# Changing a nanobody against a Lachnospira SseB family protein

The nanobody covered a surface built from helices, strands and loops on an SseB family protein from Lachnospira, where hydrophobic side chains lay among polar and charged ones. The target sequence may represent one domain of the protein.

Target sequence: MSGNKEQIDVSLIGNDKIEEAIVNIQKEPTEENLVRALSIVRHRMNDKGQLIIAVEPPLPDGKLNLKVIKTEDGQMWWIAYTSFDEELKGADNIKSTFLTDIDKLLNSALQVDEISGIIINPWNKTLMIDKELIKIIIGKE

Starting nanobody (VHH): QVQLQESGGGLVQAGGSLRLSCAASGSIPSLGNVTWYRQAPGKQREWVATMLYLGRAFYASSVEGRFTLSRDNAKNTVYLQMNSLKPEDTAVYYCNLMRGDDEYWGQGTQVTVSS

Co-folded model of the target and the binder:
């Protein structure tokens, strides 16, 4: 028996707040609504919230190989999902997913020169967080 | 009220081109995320491409380099330019608009690519 159609994980439960904030940006794409969304991501991060990440087969050195999306301008982005419903919207099959702390993901992204940032929910309810926005969320001085 | 109108589908030979349009009508202060999906007979609906509300776009790997999204904000229309069409692109193409908590679908437009 496959359990219910929606997977509910305690570490994902607060992510509906992130999705609501993104929807508000889509309705009214203002700086105020963007700042509100970033604040909500920070609150989720501080509450030990997680995101779903997609990974490719490991690199030869055993490190995680996060899946990337290349936008039309050639920039490379790590992808993450707030829920399995968002993950399932993509047409490309994702072979492996993991839950990761938002804190760890954001800090890791700052260490990788090859990417421009993170796309949350690349198929629908999308928030792109470049490295400048990541620094704001984390509160780095 | 938001209504979506797809157009531009049809029959084309392999290697040909079509341009699909997804026009939003009604009182819309801005266009949200516009996504094209396609569904071939007997298959699950598949994501094709997304134009984000901020203007960035990305594509399924099966269409990257062949399909291009563009946007005309004055006409509230997103276009999908489909080049180098293949028989496996045959499907009903649907546009989807997400604006706030609302989600809208067009009725679909048929694209048929003959060999």
């Amino acid at each position: 028996m496959s359990g219910n159609k929606e997977q509910i994980d305690v570490s994902l439960i607060g992510n509906d707040k992130i999705e609501e904030a993104i929807v508000n940006i889509q309705k009214e794409p203002t700086e105020e609504n963007l700042v509100r969304a970033l604040s909500i991501v920070r609150h989720r991060m501080n509450d030990k919230g997680q995101l779903i990440i997609a990974v490719e087969p490991p690199l030869p050195d055993g490190k995680l190989n996060l899946k990337v999306i290349k936008t039309e301008d050639g920039q490379m982005w790590w992808i993450a999902y707030t829920s399995f419903d968002e993950e399932l919207k993509g047409a490309d099959n994702i072979k492996s997913t993991f839950l990761t702390d938002i804190d760890k993901l954001l800090n890791s992204a700052l260490q990788v020169d090859e990417i421009s940032g993170i796309i949350i929910n690349p198929w629908n309810k999308t928030l792109m967080i470049d490295k400048e926005l990541i620094k704001i969320i984390i509160g780095k001085e | 009220q938001v209504q979506l109108q797809e157009s531009g589908g049809g029959l084309v030979q392999a290697g040909g081109s079509l341009r699909l349009s997804c026009a939003a009508s009604g009182s819309i202060p801005s266009l949200g995320n516009v996504t094209w999906y396609r569904q071939a007979p007997g298959k699950q609906r598949e994501w094709v491409a997304t134009m984000l509300y901020l203007g960035r776009a990305f594509y399924a790997s099966s269409v990257e380099g062949r399909f291009t999204l563009s946007r005309d904000n004055a006409k509230n229309t997103v276009y999908l330019q489909m080049n180098s069409l293949k028989p496996e692109d045959t499907a009903v193409y649907y546009c989807n608009l997400m604006r706030g908590d609302d989600e809208y679908w067009g009725q679909g437009t048929q694209v048929t690519v003959s060999s």

All structures were predicted, and each outcome came from comparing modelled interfaces, so nothing was measured. Residues are numbered sequentially along each chain, without an antibody scheme. The starting nanobody served as the first lead.

## 1. p.Pro29His, p.Tyr53Trp and p.Arg56Trp

In CDR1, Pro29 grazed target Lys27. In CDR2, Tyr53 rested on target Ile25, Gln26 and Pro29, while Arg56 hydrogen-bonded to Thr71 and Gln75, formed a salt bridge with Asp73 and touched Met128. Together, the changes probably impaired binding severely. No reliable pose emerged. Losing arginine's polar contacts may have contributed, but no change was isolated.

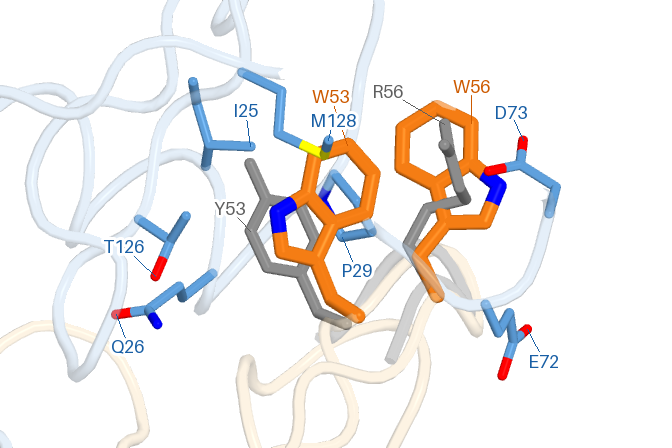
Binder p.Tyr53Trp and p.Arg56Trp overlaid on the earlier pose, with old side chains gray, new ones orange and target residues, including Ile25, Asp73 and Met128, blue. Throughout, dashed lines are the polar contacts of just the one model drawn; the description keeps to bonds found in a majority of the models.

## 2. p.Met98Leu

Met98 in CDR3 made only faint contact with target Gln26 and Asn124. This candidate was likely a much poorer binder than the current lead. Its placement was uncertain, and methionine's sparse contacts did not explain the loss.

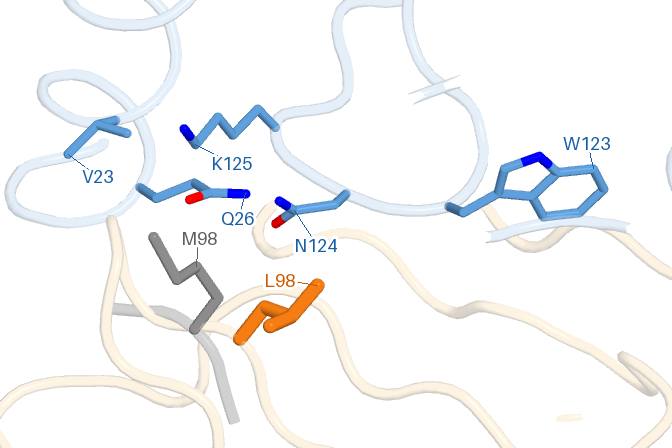
Binder p.Met98Leu near target Gln26, Trp123 and Asn124.

## 3. p.Arg56Lys, p.Phe58Leu and p.Gly100Lys

Arg56 paired with target Asp73, its CDR2 neighbour Phe58 lay against Ile69, Pro122 and Trp123, and Gly100 in CDR3 skimmed Val23, Gln26 and Lys27. Once these changes were made, the predicted interaction was badly undermined. No dependable complex was obtained, and any of the three could have been responsible.

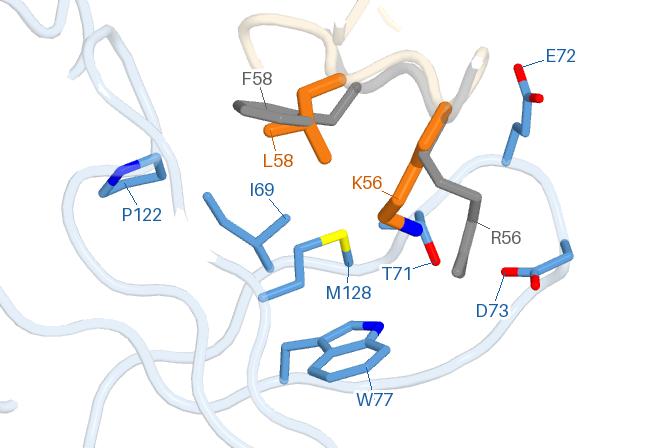
Binder p.Arg56Lys and p.Phe58Leu overlaid on the earlier pose, near target Ile69, Asp73 and Pro122.

## 4. p.Asn33Ser

Asn33 in CDR1 hydrogen-bonded to target Thr126. With p.Asn33Ser, the nanobody was expected to bind far less tightly. Its position was unresolved. Serine can also hydrogen-bond, but may have been too short to reach.

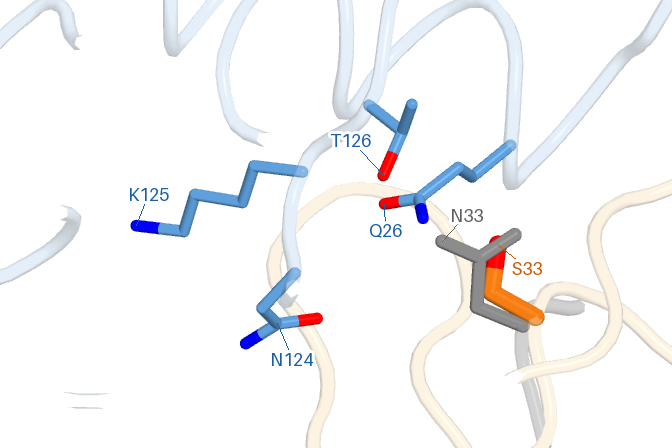
Binder p.Asn33Ser overlaid on the earlier pose, near target Gln26 and Thr126.

## 5. p.Asp101Gly

Asp101 in CDR3 brushed target Val23. The change probably impaired binding greatly, and left no trustworthy pose. That light contact offered no explanation, though lost charge or a floppier loop might have mattered.

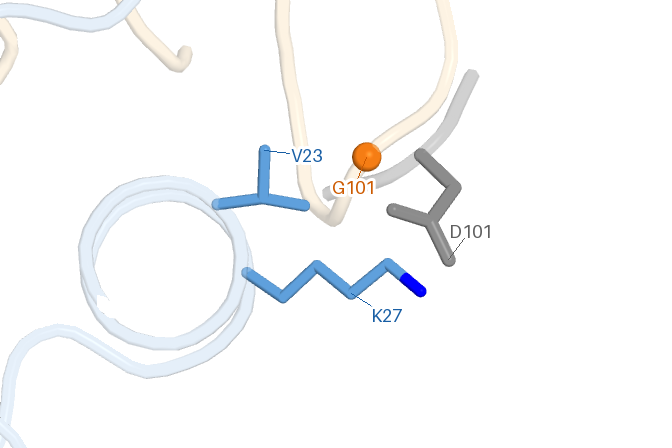
Binder p.Asp101Gly overlaid on the earlier pose, near target Val23 and Lys27.

## 6. p.Ser30Leu

Ser30 in CDR1 only just reached target Gln26. Leucine here likely made a poorer binder than the current lead. New contacts could not be assigned, but a larger, nonpolar side chain may have fitted this polar edge badly.

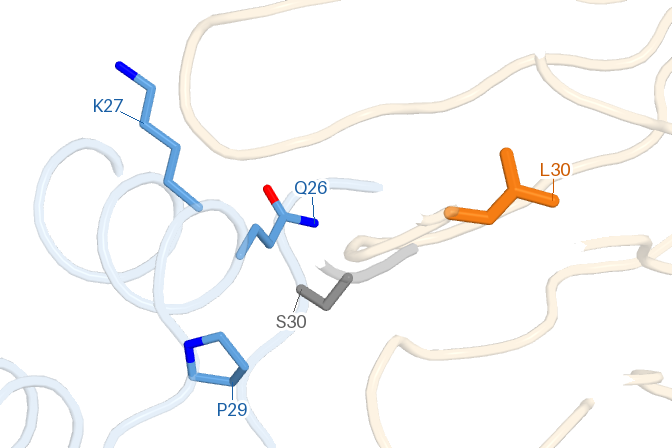
Binder p.Ser30Leu overlaid on the earlier pose, near target Gln26, Lys27 and Pro29.

## 7. p.Leu52Trp

Leu52 in CDR2 sat against target Thr126 and Met128. Once p.Leu52Trp was made, the modelled interaction was strengthened, and this candidate became the current lead. Tryptophan kept both contacts, extended to target Thr71, Ile119 and Pro122, and hydrogen-bonded to the Pro122 backbone. The indole plausibly covered more of this largely nonpolar patch while supplying a donor that leucine's side chain lacks.

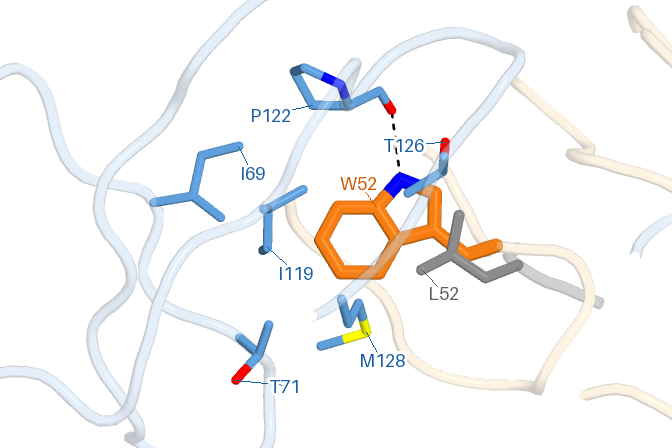
Binder p.Leu52Trp among target Thr71, Ile119, Pro122, Thr126 and Met128.

## 8. p.Trp52Ile, p.Leu54Phe and p.Ala57Thr

All three positions lay in CDR2. Trp52 covered the patch around target Pro122, Leu54 grazed target Pro29, and Ala57 shared a backbone hydrogen bond with Glu72. With these changes, the nanobody was expected to bind more tightly, and all three were carried forward.

Ile52 touched only target Thr126 and Met128, but Phe54 lay against target Pro29 and Thr30, and Thr57 added a side-chain hydrogen bond to Glu72. Binder Asn33 gained a hydrogen bond to Gln26, while Tyr53 left Gln26 and Thr126 for Leu127 and the Met128 backbone. The broader ring and new hydroxyl may have outweighed the lost tryptophan contacts, although individual contributions could not be separated.

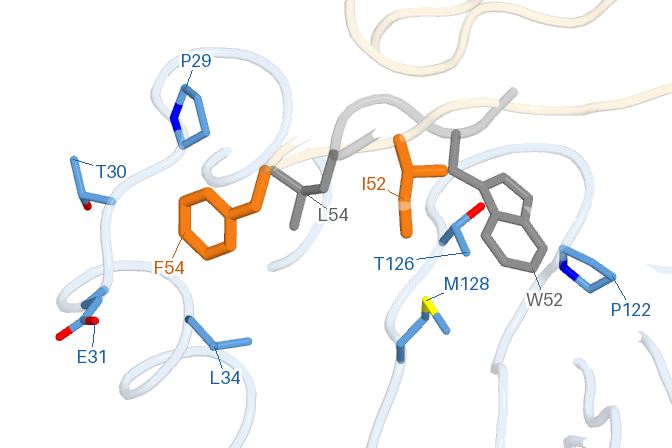
Binder p.Trp52Ile and p.Leu54Phe with target Pro29, Thr30, Thr126 and Met128.

## 9. p.Thr57Arg

Thr57 held target Glu72 through both backbone and side chain. The change probably made little difference to binding, so threonine stayed. Arg57 kept the backbone pairing and lay along Glu72. Binder Arg56 gained a salt bridge to Asp73, and Tyr53 moved from Leu127 and Met128 back to Thr126. Alanine, threonine and arginine all supported the backbone bond, which may explain the tolerance here.

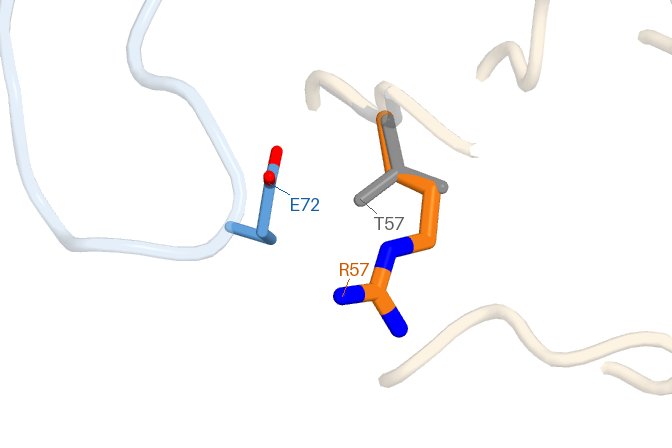
Binder p.Thr57Arg beside target Glu72.

## 10. p.Phe58Ala

In the current lead, Phe58 nestled among target Ile69, Thr71, Ile119, Pro122 and Thr126. The alanine candidate was likely a far poorer binder. It could not be placed reliably, perhaps because a methyl group left this hydrophobic patch unfilled.

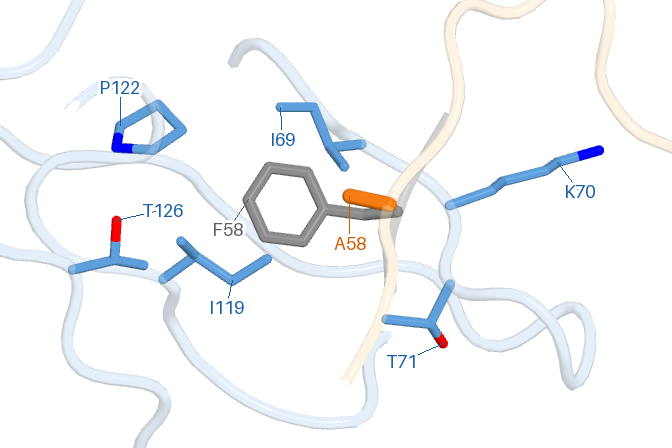
Binder p.Phe58Ala overlaid on the earlier pose, near target Ile69, Ile119 and Pro122.

## 11. p.Thr50Arg

Thr50 in CDR2 lightly touched target Pro122. Once p.Thr50Arg was made, the computed interaction was severely weakened. No convincing pose remained, possibly because a long, charged side chain had no room there.

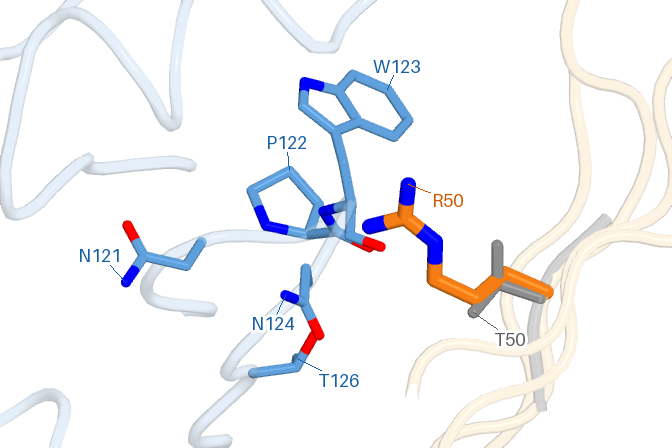
Binder p.Thr50Arg overlaid on the earlier pose, near target Pro122, Trp123 and Asn124.

## 12. p.Thr50Met

The same Thr50, at the edge of target Pro122, became methionine. With this change, the nanobody was expected to bind much less tightly. The pose was again uncertain. Since methionine is neutral, extra length or the loss of threonine's branched, hydroxyl-bearing shape fitted both results better than charge did.

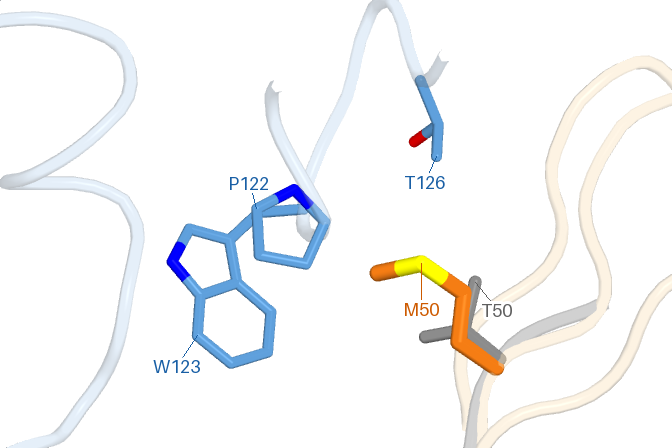
Binder p.Thr50Met overlaid on the earlier pose, near target Pro122, Trp123 and Thr126.

## 13. p.Gly32Ser

Gly32 in CDR1 made glancing contact with target Gln26. The change probably impaired binding sharply. No clear arrangement emerged; the loop may have needed glycine's small size or backbone freedom.

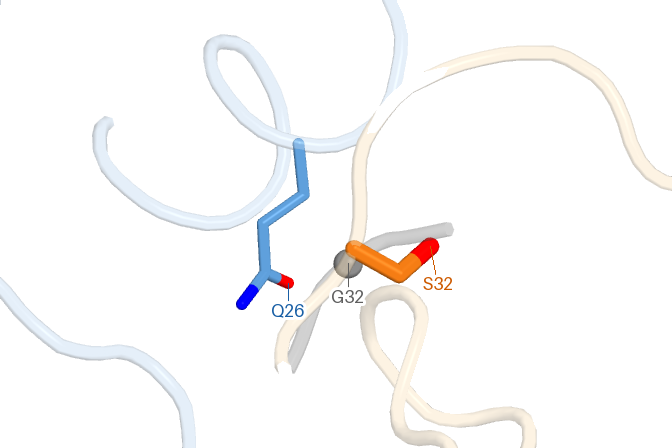
Binder p.Gly32Ser beside target Gln26.

## 14. p.Phe58Met

Phe58 still contacted target Ile69, Thr71, Ile119, Pro122 and Thr126. Methionine here likely made a better binder than the current lead, and the change was kept. Met58 retained Ile69, Ile119 and Pro122 but left the two threonines. Binder Arg56 settled against target Glu72, and framework Glu64 gained a salt bridge to Lys70. A flexible hydrophobic chain may have filled the patch while letting its neighbours fit better.

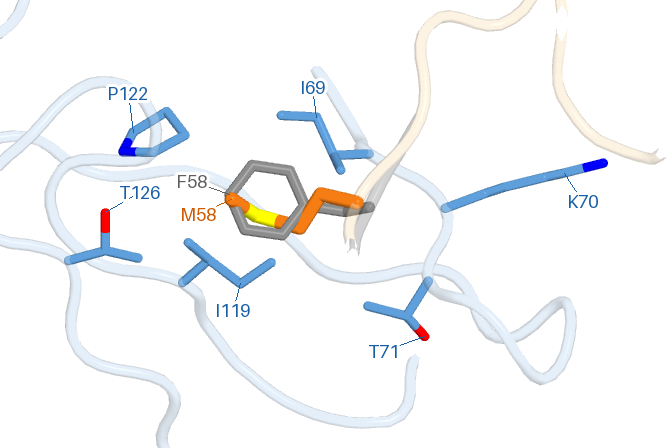
Binder p.Phe58Met among target Ile69, Lys70, Ile119 and Pro122.

## 15. p.Asn33Leu, p.Tyr53Trp and p.Phe54Val

Asn33 hydrogen-bonded to target Gln26, Thr126 and the Trp123 backbone. Tyr53 touched Ile25 and Leu127 and bonded to the Met128 backbone, while Phe54 covered target Pro29 and Thr30. Once these changes were made, the predicted interaction was greatly undermined, with no credible pose. Leucine cannot make asparagine's side-chain hydrogen bonds, though either other change could also have been costly.

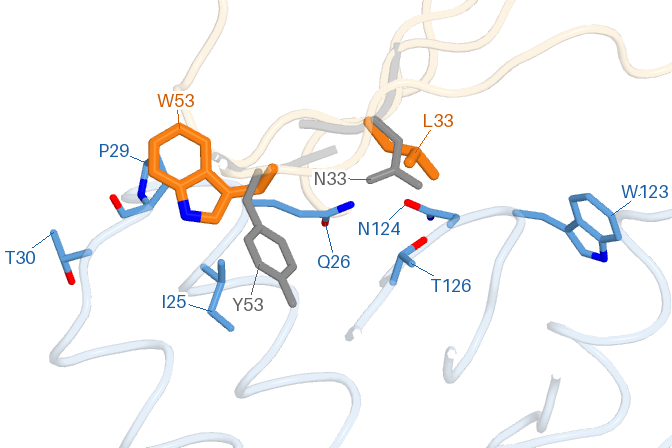
Binder p.Asn33Leu and p.Tyr53Trp overlaid on the earlier pose, near target Ile25, Gln26 and Thr126.

## 16. p.Tyr53Ile

Tyr53, which spanned target Ile25, Leu127 and the Met128 backbone, was changed alone. With isoleucine, the nanobody was expected to bind far less tightly. Ile53 scarcely reached Ile25. Binder Ser30 lost its bond to the Gln26 backbone, Phe54 left target Thr30, and Tyr59 left Thr71. New contacts from binder Leu31 to target Pro29 and from Arg56 to Thr71 did not compensate. Tyrosine's reach and hydrogen bonding probably helped seat the surrounding loops.

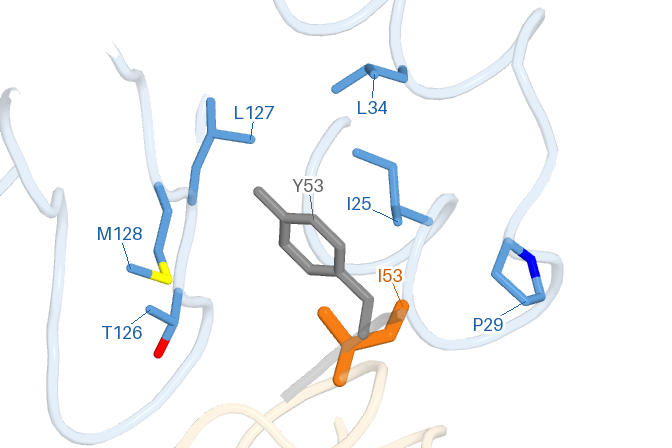
Binder p.Tyr53Ile near target Ile25, Leu127 and Met128.

## 17. p.Ser30Leu, p.Asn33Asp and p.Phe54Leu

Ser30 bonded to the backbone of target Gln26 and Lys27 and touched target Pro29. Asn33 linked Gln26, Trp123 and Thr126, and Phe54 lay over target Pro29 and Thr30. These changes probably impaired binding heavily, and the complex was left undefined. Leucine at position 30 had already fared poorly alone, and aspartate lacks asparagine's amide donor, but each change's share remained unknown.

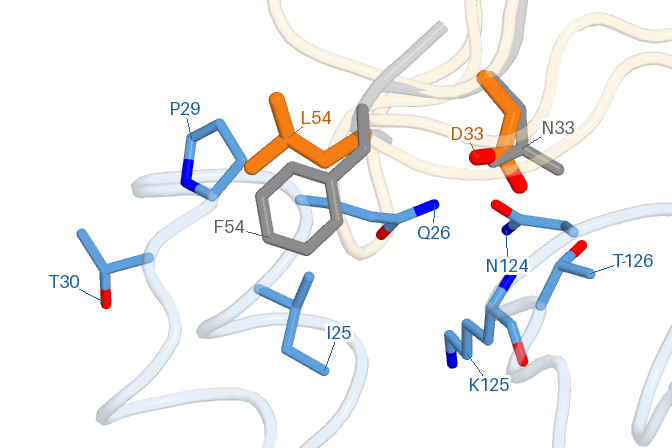
Binder p.Asn33Asp and p.Phe54Leu overlaid on the earlier pose, near target Gln26, Pro29 and Thr126.

## The final design

Candidate 14 was the best overall, carrying p.Leu52Ile, p.Leu54Phe, p.Ala57Thr and p.Phe58Met relative to the start. It was predicted to bind far better than the starting nanobody, with a confidently modelled interface.

Final sequence: QVQLQESGGGLVQAGGSLRLSCAASGSIPSLGNVTWYRQAPGKQREWVATMIYFGRTMYASSVEGRFTLSRDNAKNTVYLQMNSLKPEDTAVYYCNLMRGDDEYWGQGTQVTVSS

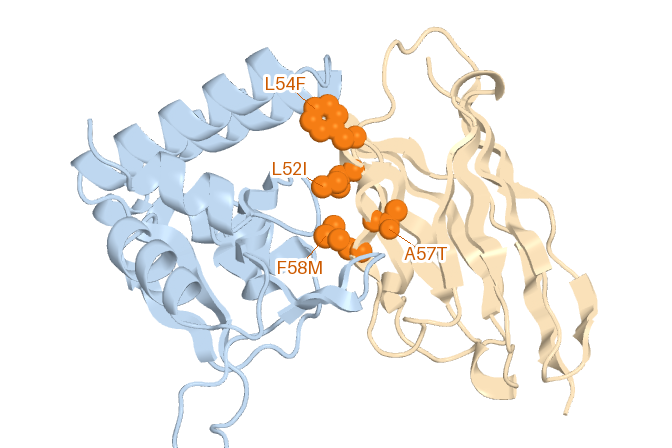
The whole final complex, with the target pale blue, the binder pale orange and side chains that differ from the start as orange spheres.

## What the predictions favored

The predictions favored an interface carried largely by CDR2. Binder position 58 suited a sizeable hydrophobic side chain, preferably methionine, against target Ile69, Ile119 and Pro122. Position 53 suited tyrosine, reaching Ile25, Leu127 and the Met128 backbone. At position 52, tryptophan outperformed leucine, while isoleucine was favored as part of a set with Phe54 and Thr57. Position 57 paired with the target Glu72 backbone and accepted threonine or arginine.

In CDR1, the models favored small, polar Ser30 and the Asn33 amide, which linked target Gln26, Trp123 and Thr126. They disfavored alanine at 58, isoleucine at 53, leucine at 30, serine at 33 and long side chains at 50. They also favored keeping Gly32, Met98 and Asp101, where single changes brought large predicted losses even though those residues had hardly contacted the target when changed.